The target is ClpS, a small bacterial adaptor protein that delivers substrates to the Clp protease. The site considered here combines a helical surface, bearing aromatic and acidic side chains, with neighboring loops and a short stretch of strand.

Target sequence: MAAPEELHHMKMPTRLGGPVETPDVQDLESTDIAVAPPWMTILHNCDCHTFEEVVKQLMKAIGCSEERGWELAWQVHNTGKAVVKVAPEAECVRVGNILAAIGLIVTVTQS

The binder is a nanobody, with this starting sequence: QWQLVESGGGLVQAGGSLRLSCTASGFTFSDLIFGWYRQTAGNEREWVALITTRGLALYADSVKGRFTISRDNAKNTVYLQMNSLKPEDTAVYYCTAAPERYLSGRSSYWGQGTPVTVSS

In silico complex, binder last:
């Protein structure tokens, strides 16, 4: 990092190969307490892997059961994407990096 | 080319049972992952169940303990046994299939759907 400019910017972690997308937050409550929305890791469909490869990498990335990994992979196949982690940013980035390590297509964004 | 044909839908009273069937042709049946989805009017399709090539069966929380997916490779048929049916199970039920090798944006192969109505 040659020149981390501290004007009003924070140093951003390097993403997995593309920009972080920012979907809208639509789960509003009429409460008096404002709560910052959590981040999400979103797994996208690709033609580069088998279901078994995706499931194994999900188990590694999020510590899920094989059963949950299959549920998520099936959802990605049929709907094009699935939210695989909802957590603070750092955890979502960690999960995204593990998934991307075998070439899976992921985005990390705030919900 | 290949075809998925659902059958077994119909009208049933709450608490009753139905068995849906999905017969596949045109592919090597044992190489396919199968699933069931359902759709109510005005809503997106909801995943119900999945059975892998190895026979691992998975269910949505809303049907666990009531529905059972199974496959019979000799008959090229997947079953959904639906017990303890509730009015909220009313939907058109769709059989889907995909080869294990692909996680693509191309839709799974889909049947035409079989309507299930559960009266109170």
């Amino acid at each position: 990092m040659a020149a981390p400019e501290e004007l009003h910017h924070m140093k951003m972690p390097t993403r997995l190969g593309g920009p972080v997308e920012t979907p809208d937050v639509q789960d509003l409550e009429s409460t008096d307490i404002a709560v910052a929305p959590p981040w999400m890791t979103i797994l996208h469909n690709c033609d580069c892997h088998t279901f078994e490869e995706v499931v194994k990498q999900l188990m590694k990335a999020i510590g899920c059961s094989e059963e949950r990994g299959w549920e998520l992979a099936w959802q990605v196949h049929n709907t094009g994407k699935a939210v695989v982690k909802v957590a603070p940013e750092a955890e979502c980035v960690r999960v995204g990096n593990i998934l991307a390590a075998i070439g899976l297509i992921v985005t990390v964004t705030q919900s | 080319q290949w075809q998925l044909v659902e059958s077994g839908g119909g009208l049933v009273q709450a608490g009753g049972s139905l068995r849906l069937s999905c017969t596949a042709s045109g592919f090597t049946f044992s190489d396919l992952i199968f699933g069931w989805y359902r759709q109510t009017a005005g809503n997106e399709r909801e995943w119900v169940a999945l059975i892998t090539t190895r026979g691992l069966a998975l269910y949505a929380d809303s049907v666990k303990g009531r529905f059972t997916i199974s496959r019979d490779n000799a008959k090229n048929t997947v079953y959904l046994q639906m017990n303890s049916l509730k009015p909220e199970d009313t939907a058109v039920y769709y059989c889907t299939a995909a080869p294990e090798r692909y996680l693509s944006g191309r839709s799974s192969y889909w049947g035409q759907g079989t309507p299930v109505t559960v009266s109170s």

Residues are numbered sequentially along each chain, not by an antibody scheme. Every structure and every effect on binding described here comes from calculation, not from experiment. Each round makes one or more replacements in the template, meaning the best design so far, and is judged against it.

## Round 1: position 54

Q: What does R54→P in the binder's CDR2 do?

A: It comes out behind in the prediction and is dropped. R54 forms a salt bridge with target E52, but the proline variant cannot be placed reliably on the target, so its contacts are unknown. Proline restricts the backbone and may distort the loop.

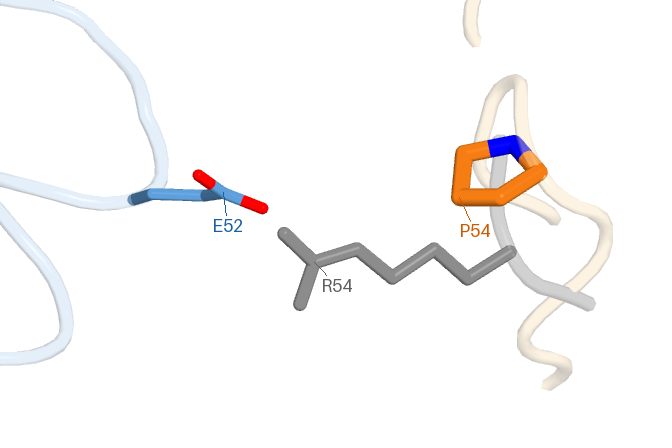
R54→P beside target E52, with the old side chain in gray, the new in orange and target residues in blue. These views use one predicted model apiece and draw its polar contacts as dashes; the text goes by what most predictions agree on, which may be fewer bonds.

## Round 2: position 103

Q: How does L103→W in CDR3 fare?

A: It gives a far better predicted binder, which becomes the template. Leucine rests against target F51, V76 and H77. Tryptophan keeps these and reaches L43, N45, C46, H49, T50, V54 and L104, while hydrogen bonding to the backbones of target H49 and A73. Binder R106 also gains a salt bridge with target D47. The large indole probably fills a pocket that leucine only partly occupies.

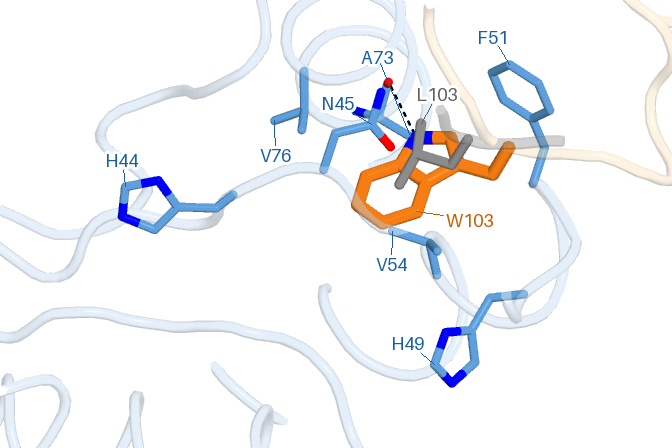
L103→W among target H44, N45, H49, F51, V54, A73 and V76.

## Round 3: position 52

Q: What follows from T52→M in CDR2?

A: The calculation strongly disfavors it, and the template stands. Both side chains lie against target W70, but with methionine, binder L56 loses target E66, A98 loses target F51, and E100 loses its hydrogen bond to the target E52 backbone. Despite some new contacts elsewhere, the longer side chain may be pushing its neighbors out of place.

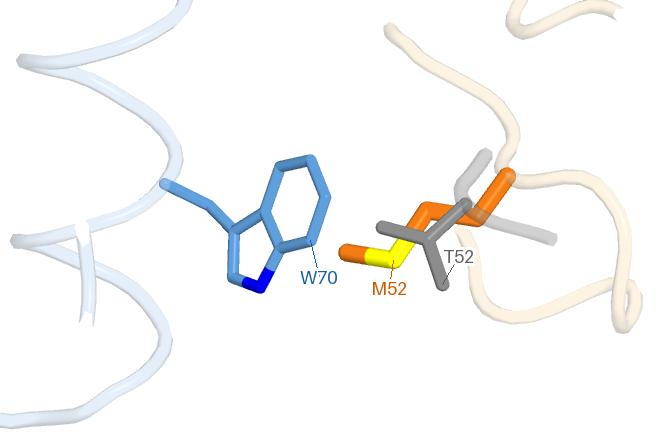
T52→M next to target W70.

## Round 4: position 58

Q: Where does L58→V in CDR2 rank?

A: It comes out ahead in the prediction and is carried forward. Leucine touches target E67 and W70, whereas valine keeps only E67, and framework Y37 now rests against target N78. The contacts do not clearly explain the gain, though a shorter side chain may let the surfaces settle together.

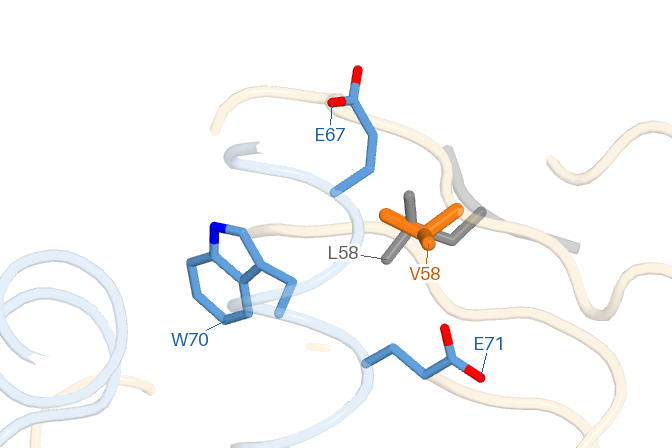
L58→V with target E67, W70 and E71.

## Round 5: position 103

Q: What is the effect of W103→T in CDR3?

A: The variant is a poorer predicted binder, so W103 stays. Threonine makes backbone hydrogen bonds to target N45 and H77 but gives up tryptophan's extensive packing. Binder Y102 takes over contacts with target H49, F51 and V54, which apparently compensates only in part.

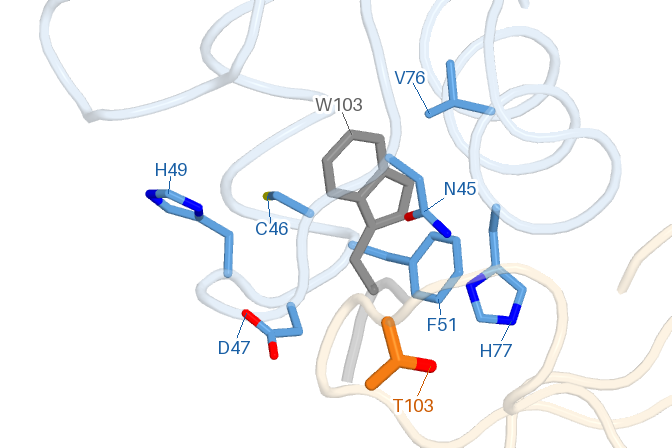
W103→T among target N45, C46, D47, H49, F51, V76 and H77.

## Round 6: position 103

Q: How does W103→D compare with the template?

A: It is disfavored by the calculation and set aside. Aspartate only grazes target D47, leaving tryptophan's pocket contacts unmade, and binder S104 loses its backbone hydrogen bond to target H77. A short, charged side chain is probably ill suited to this largely nonpolar pocket.

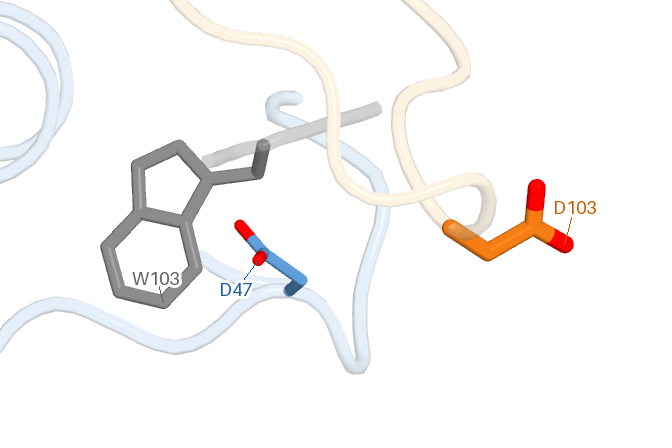
W103→D near target D47, with the old binder overlaid on the new pose.

## Round 7: position 96

Q: What happens with T96→W at the base of CDR3?

A: It falls far behind in the prediction, and T96 is kept. Threonine contacts target W74, and tryptophan adds H77. However, binder I33 loses target W70 and W74, and framework W47 loses target E71. The bulky ring seems to wedge these surfaces apart, outweighing a new salt bridge from binder K64 to target E71.

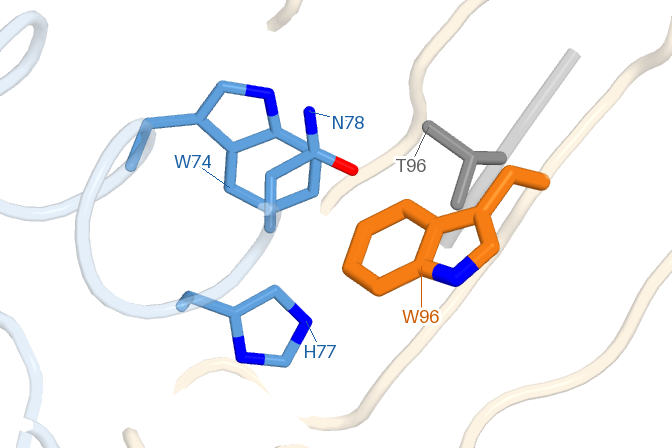
T96→W beside target W74, H77 and N78.

## Round 8: positions 56 and 58

Q: What do L56→R and V58→S, both in CDR2, do together?

A: They make a much poorer predicted binder, and neither is kept. Packing against target E66 and E67 gives way to an R56 salt bridge with E66 and S58 hydrogen bonds with E67 and E71. Meanwhile, binder R54 loses its own bridge to E66, and L50 loses target W70. The new polar bonds may not repay the cost of shedding water, but neither replacement can be blamed alone.

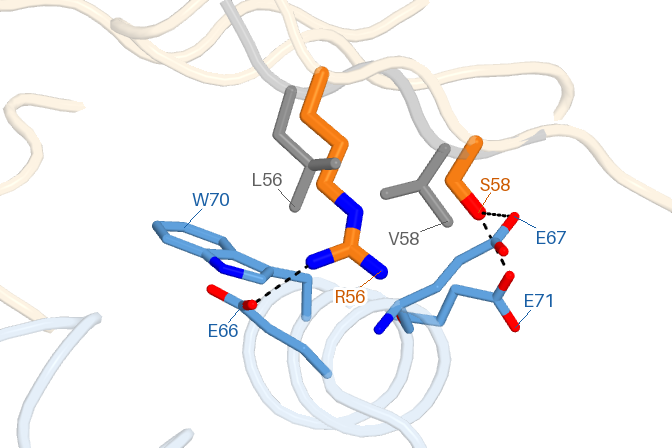
L56→R and V58→S with target E66, E67, W70 and E71.

## Round 9: positions 103 and 107

Q: How does the CDR3 pair W103→I and S107→N fare?

A: The pair is heavily disfavored by the calculation, leaving the template unchanged. Isoleucine merely brushes target C46, D47, H49 and H77, and N107 loses serine's faint contact with H77. Nonpolar character alone seems unable to replace the indole, although the effects of the two replacements cannot be separated.

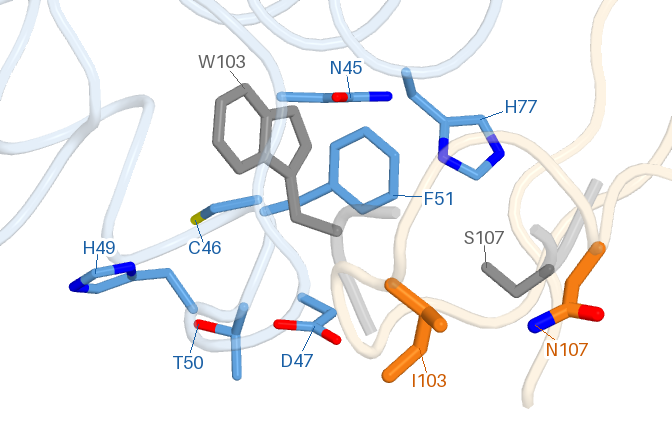
W103→I and S107→N with target N45, C46, D47, H49, T50, F51 and H77.

## Round 10: position 54

Q: What does R54→N in CDR2 change?

A: The prediction is about level, and the template keeps R54. In this template, arginine forms salt bridges with target E52 and E66, while asparagine has no lasting contact. Those bridges apparently add little overall, perhaps because water competes for the charges.

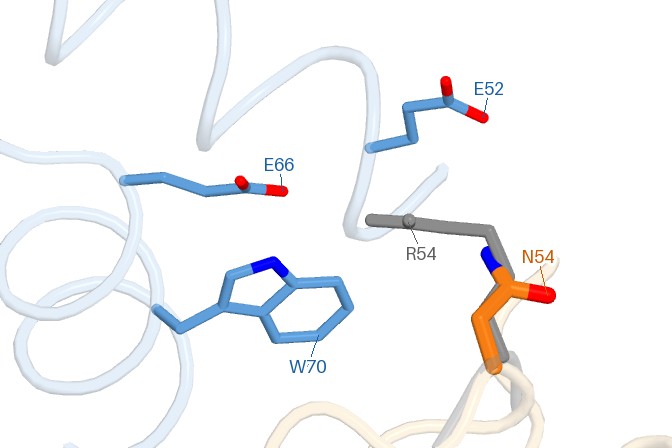
R54→N near target E52, E66 and W70.

## Round 11: position 50

Q: Where does L50→V in CDR2 rank?

A: It comes out behind in the prediction, so L50 remains. Leucine spans target W70 and W74, but the shorter valine reaches only W74. With no other contact changing, the lost nonpolar cover over W70 is the likely cause.

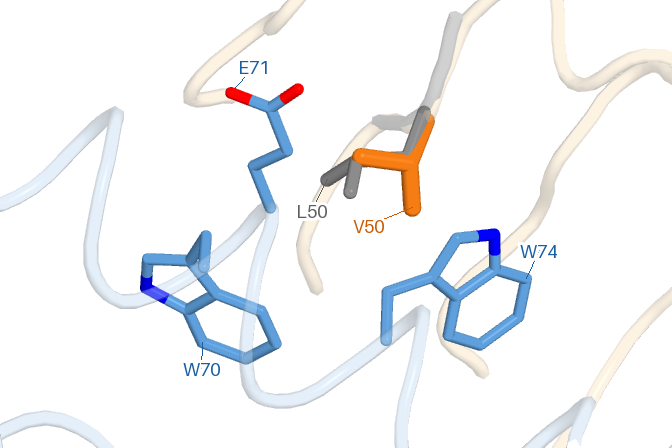
L50→V with target W70, E71 and W74.

## Round 12: position 105

Q: What follows from G105→Y in CDR3?

A: The calculation has no clear preference, and glycine stays. G105 only skims target N45 and H77. Tyrosine makes a backbone hydrogen bond to N45 and lies against N45, N78, T79 and G80. The contacts do not explain why this added surface brings no predicted gain.

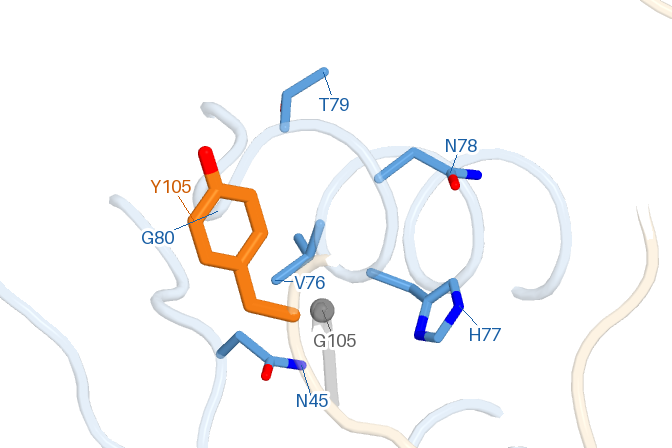
G105→Y among target N45, V76, H77, N78, T79 and G80.

## Round 13: positions 52 and 100

Q: What happens when T52→Y in CDR2 joins E100→T in CDR3?

A: The variant lands far behind in the prediction and is dropped. Tyrosine keeps the contact with target W70 and adds a hydrogen bond to target E52. T100 retains the backbone pairing with target F51 but loses glutamate's packing and hydrogen bond with E52, along with an unfavorable meeting of negative charges. Crowding by tyrosine, the lost E100 contacts, or both could be responsible.

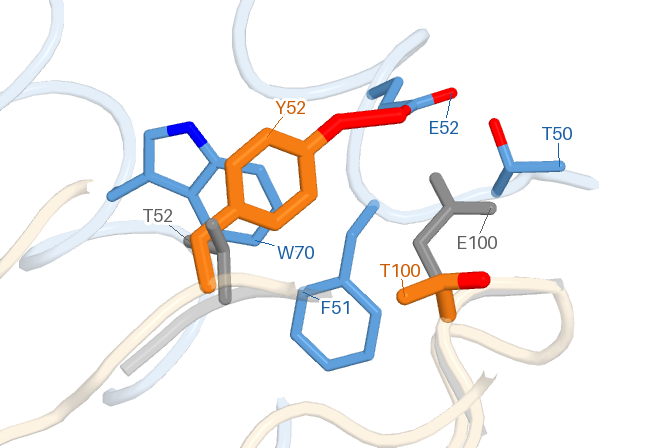
T52→Y and E100→T with target T50, F51, E52 and W70.

## Round 14: positions 56 and 101

Q: How do L56→G in CDR2 and R101→Y in CDR3 fare together?

A: The result is a poorer predicted binder, so the template holds. Glycine gives up leucine's contact with target E66, and binder R54 loses its salt bridge there. Position 101 only grazes target H49 and T50 with either side chain. This hints at the glycine as the cause, but does not isolate it.

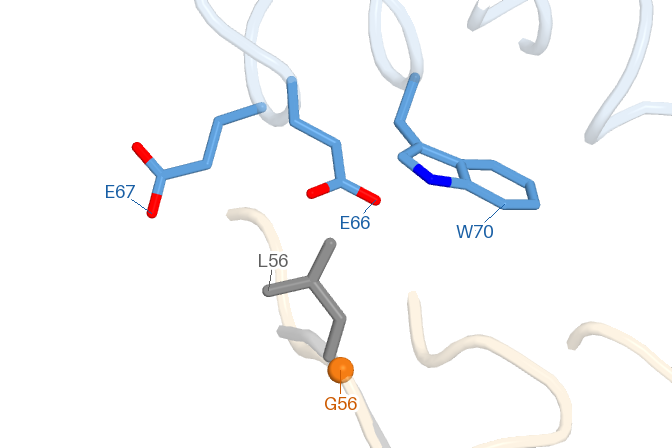
L56→G near target E66, E67 and W70.

## Round 15: position 33

Q: What is the effect of I33→V in CDR1?

A: Predicted binding is essentially unchanged, and I33 is retained. Valine loses target F51 but still meets W70 and W74. A branched nonpolar side chain against these tryptophans may be all this position needs.

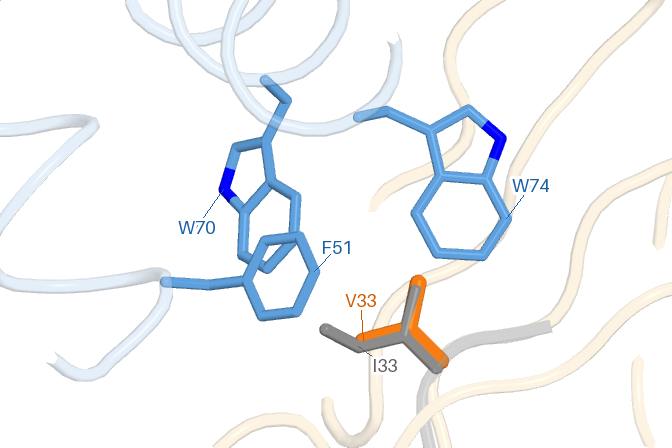
I33→V beside target F51, W70 and W74.

## Round 16: positions 54 and 107

Q: What do R54→Y in CDR2 and S107→Y in CDR3 do together?

A: The calculation favors the pair, and both enter the template. Y54 trades arginine's salt bridges for hydrogen bonds to target E66 and W70, and also rests against W70. Y107, like serine, hardly meets target H77. Elsewhere, binder W103 and G105 gain backbone hydrogen bonds to target N45, while S108 loses its hydrogen bond to target H77. Aromatic packing by Y54 is a plausible contributor, but the credit belongs to the pair.

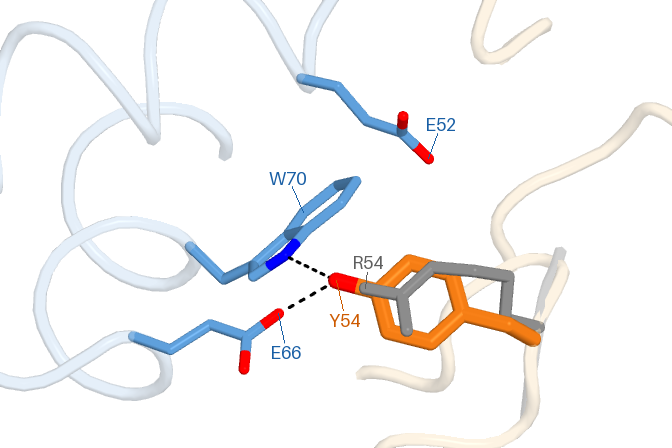
R54→Y with target E52, E66 and W70.

## Round 17: position 102

Q: How does Y102→R in CDR3 compare with the template?

A: The two roughly tie in the prediction, so Y102 stays. Either side chain makes only glancing contact with target H49, F51 and H77, which may be why such different chemistry is tolerated.

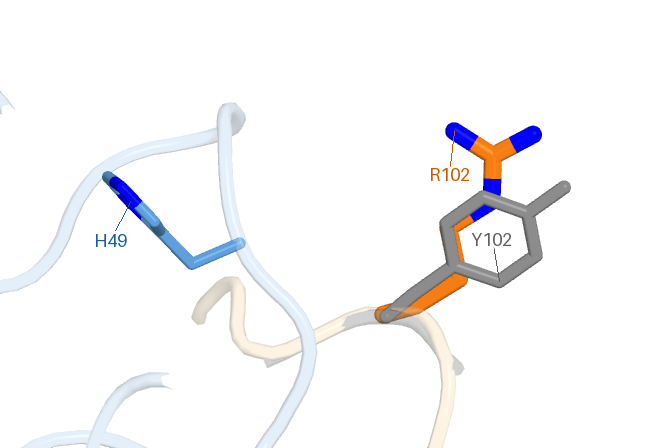
Y102→R near target H49.

## What the predictions favor

The best design carries L103→W, L58→V, R54→Y and S107→Y. It is a far better predicted binder than the start, and its interface is modelled with confidence.

Final sequence: QWQLVESGGGLVQAGGSLRLSCTASGFTFSDLIFGWYRQTAGNEREWVALITTYGLAVYADSVKGRFTISRDNAKNTVYLQMNSLKPEDTAVYYCTAAPERYWSGRYSYWGQGTPVTVSS

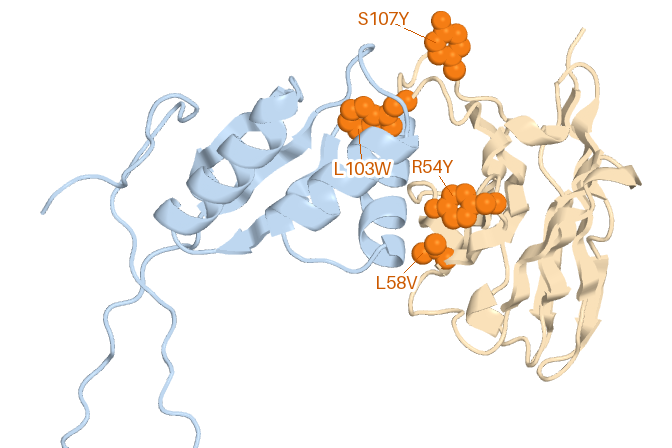
The whole final complex, with ClpS in pale blue, the binder in pale orange and side chains that differ from the start as orange spheres.

Above all, the predictions favor tryptophan at binder position 103, filling the pocket lined by target L43, F51, V54 and V76 and hydrogen bonding to the A73 backbone. Around it, CDR3 supplies polar links: E100 to the backbones of target F51 and E52, S104 and R106 to target D47, and S108 to target N78.

They also favor close nonpolar cover over target W70 and W74, supplied by binder I33, Y37, W47, L50 and T52. Position 50 does better with leucine's reach, position 58 with the smaller valine, and position 33 accepts isoleucine or valine. Tyrosine at 54, tested together with tyrosine at 107, offers both a ring and hydrogen bonding. Positions 102 and 105 tolerate the replacements tried.

The calculations argue against smaller side chains at binder position 103, bulky ones at 52 or 96, and proline at 54. Both pairs that remove L56 also fall behind. Extra salt bridges or added surface do not by themselves improve predicted binding, so the favored designs fill the pocket while preserving the fit against the target's tryptophans.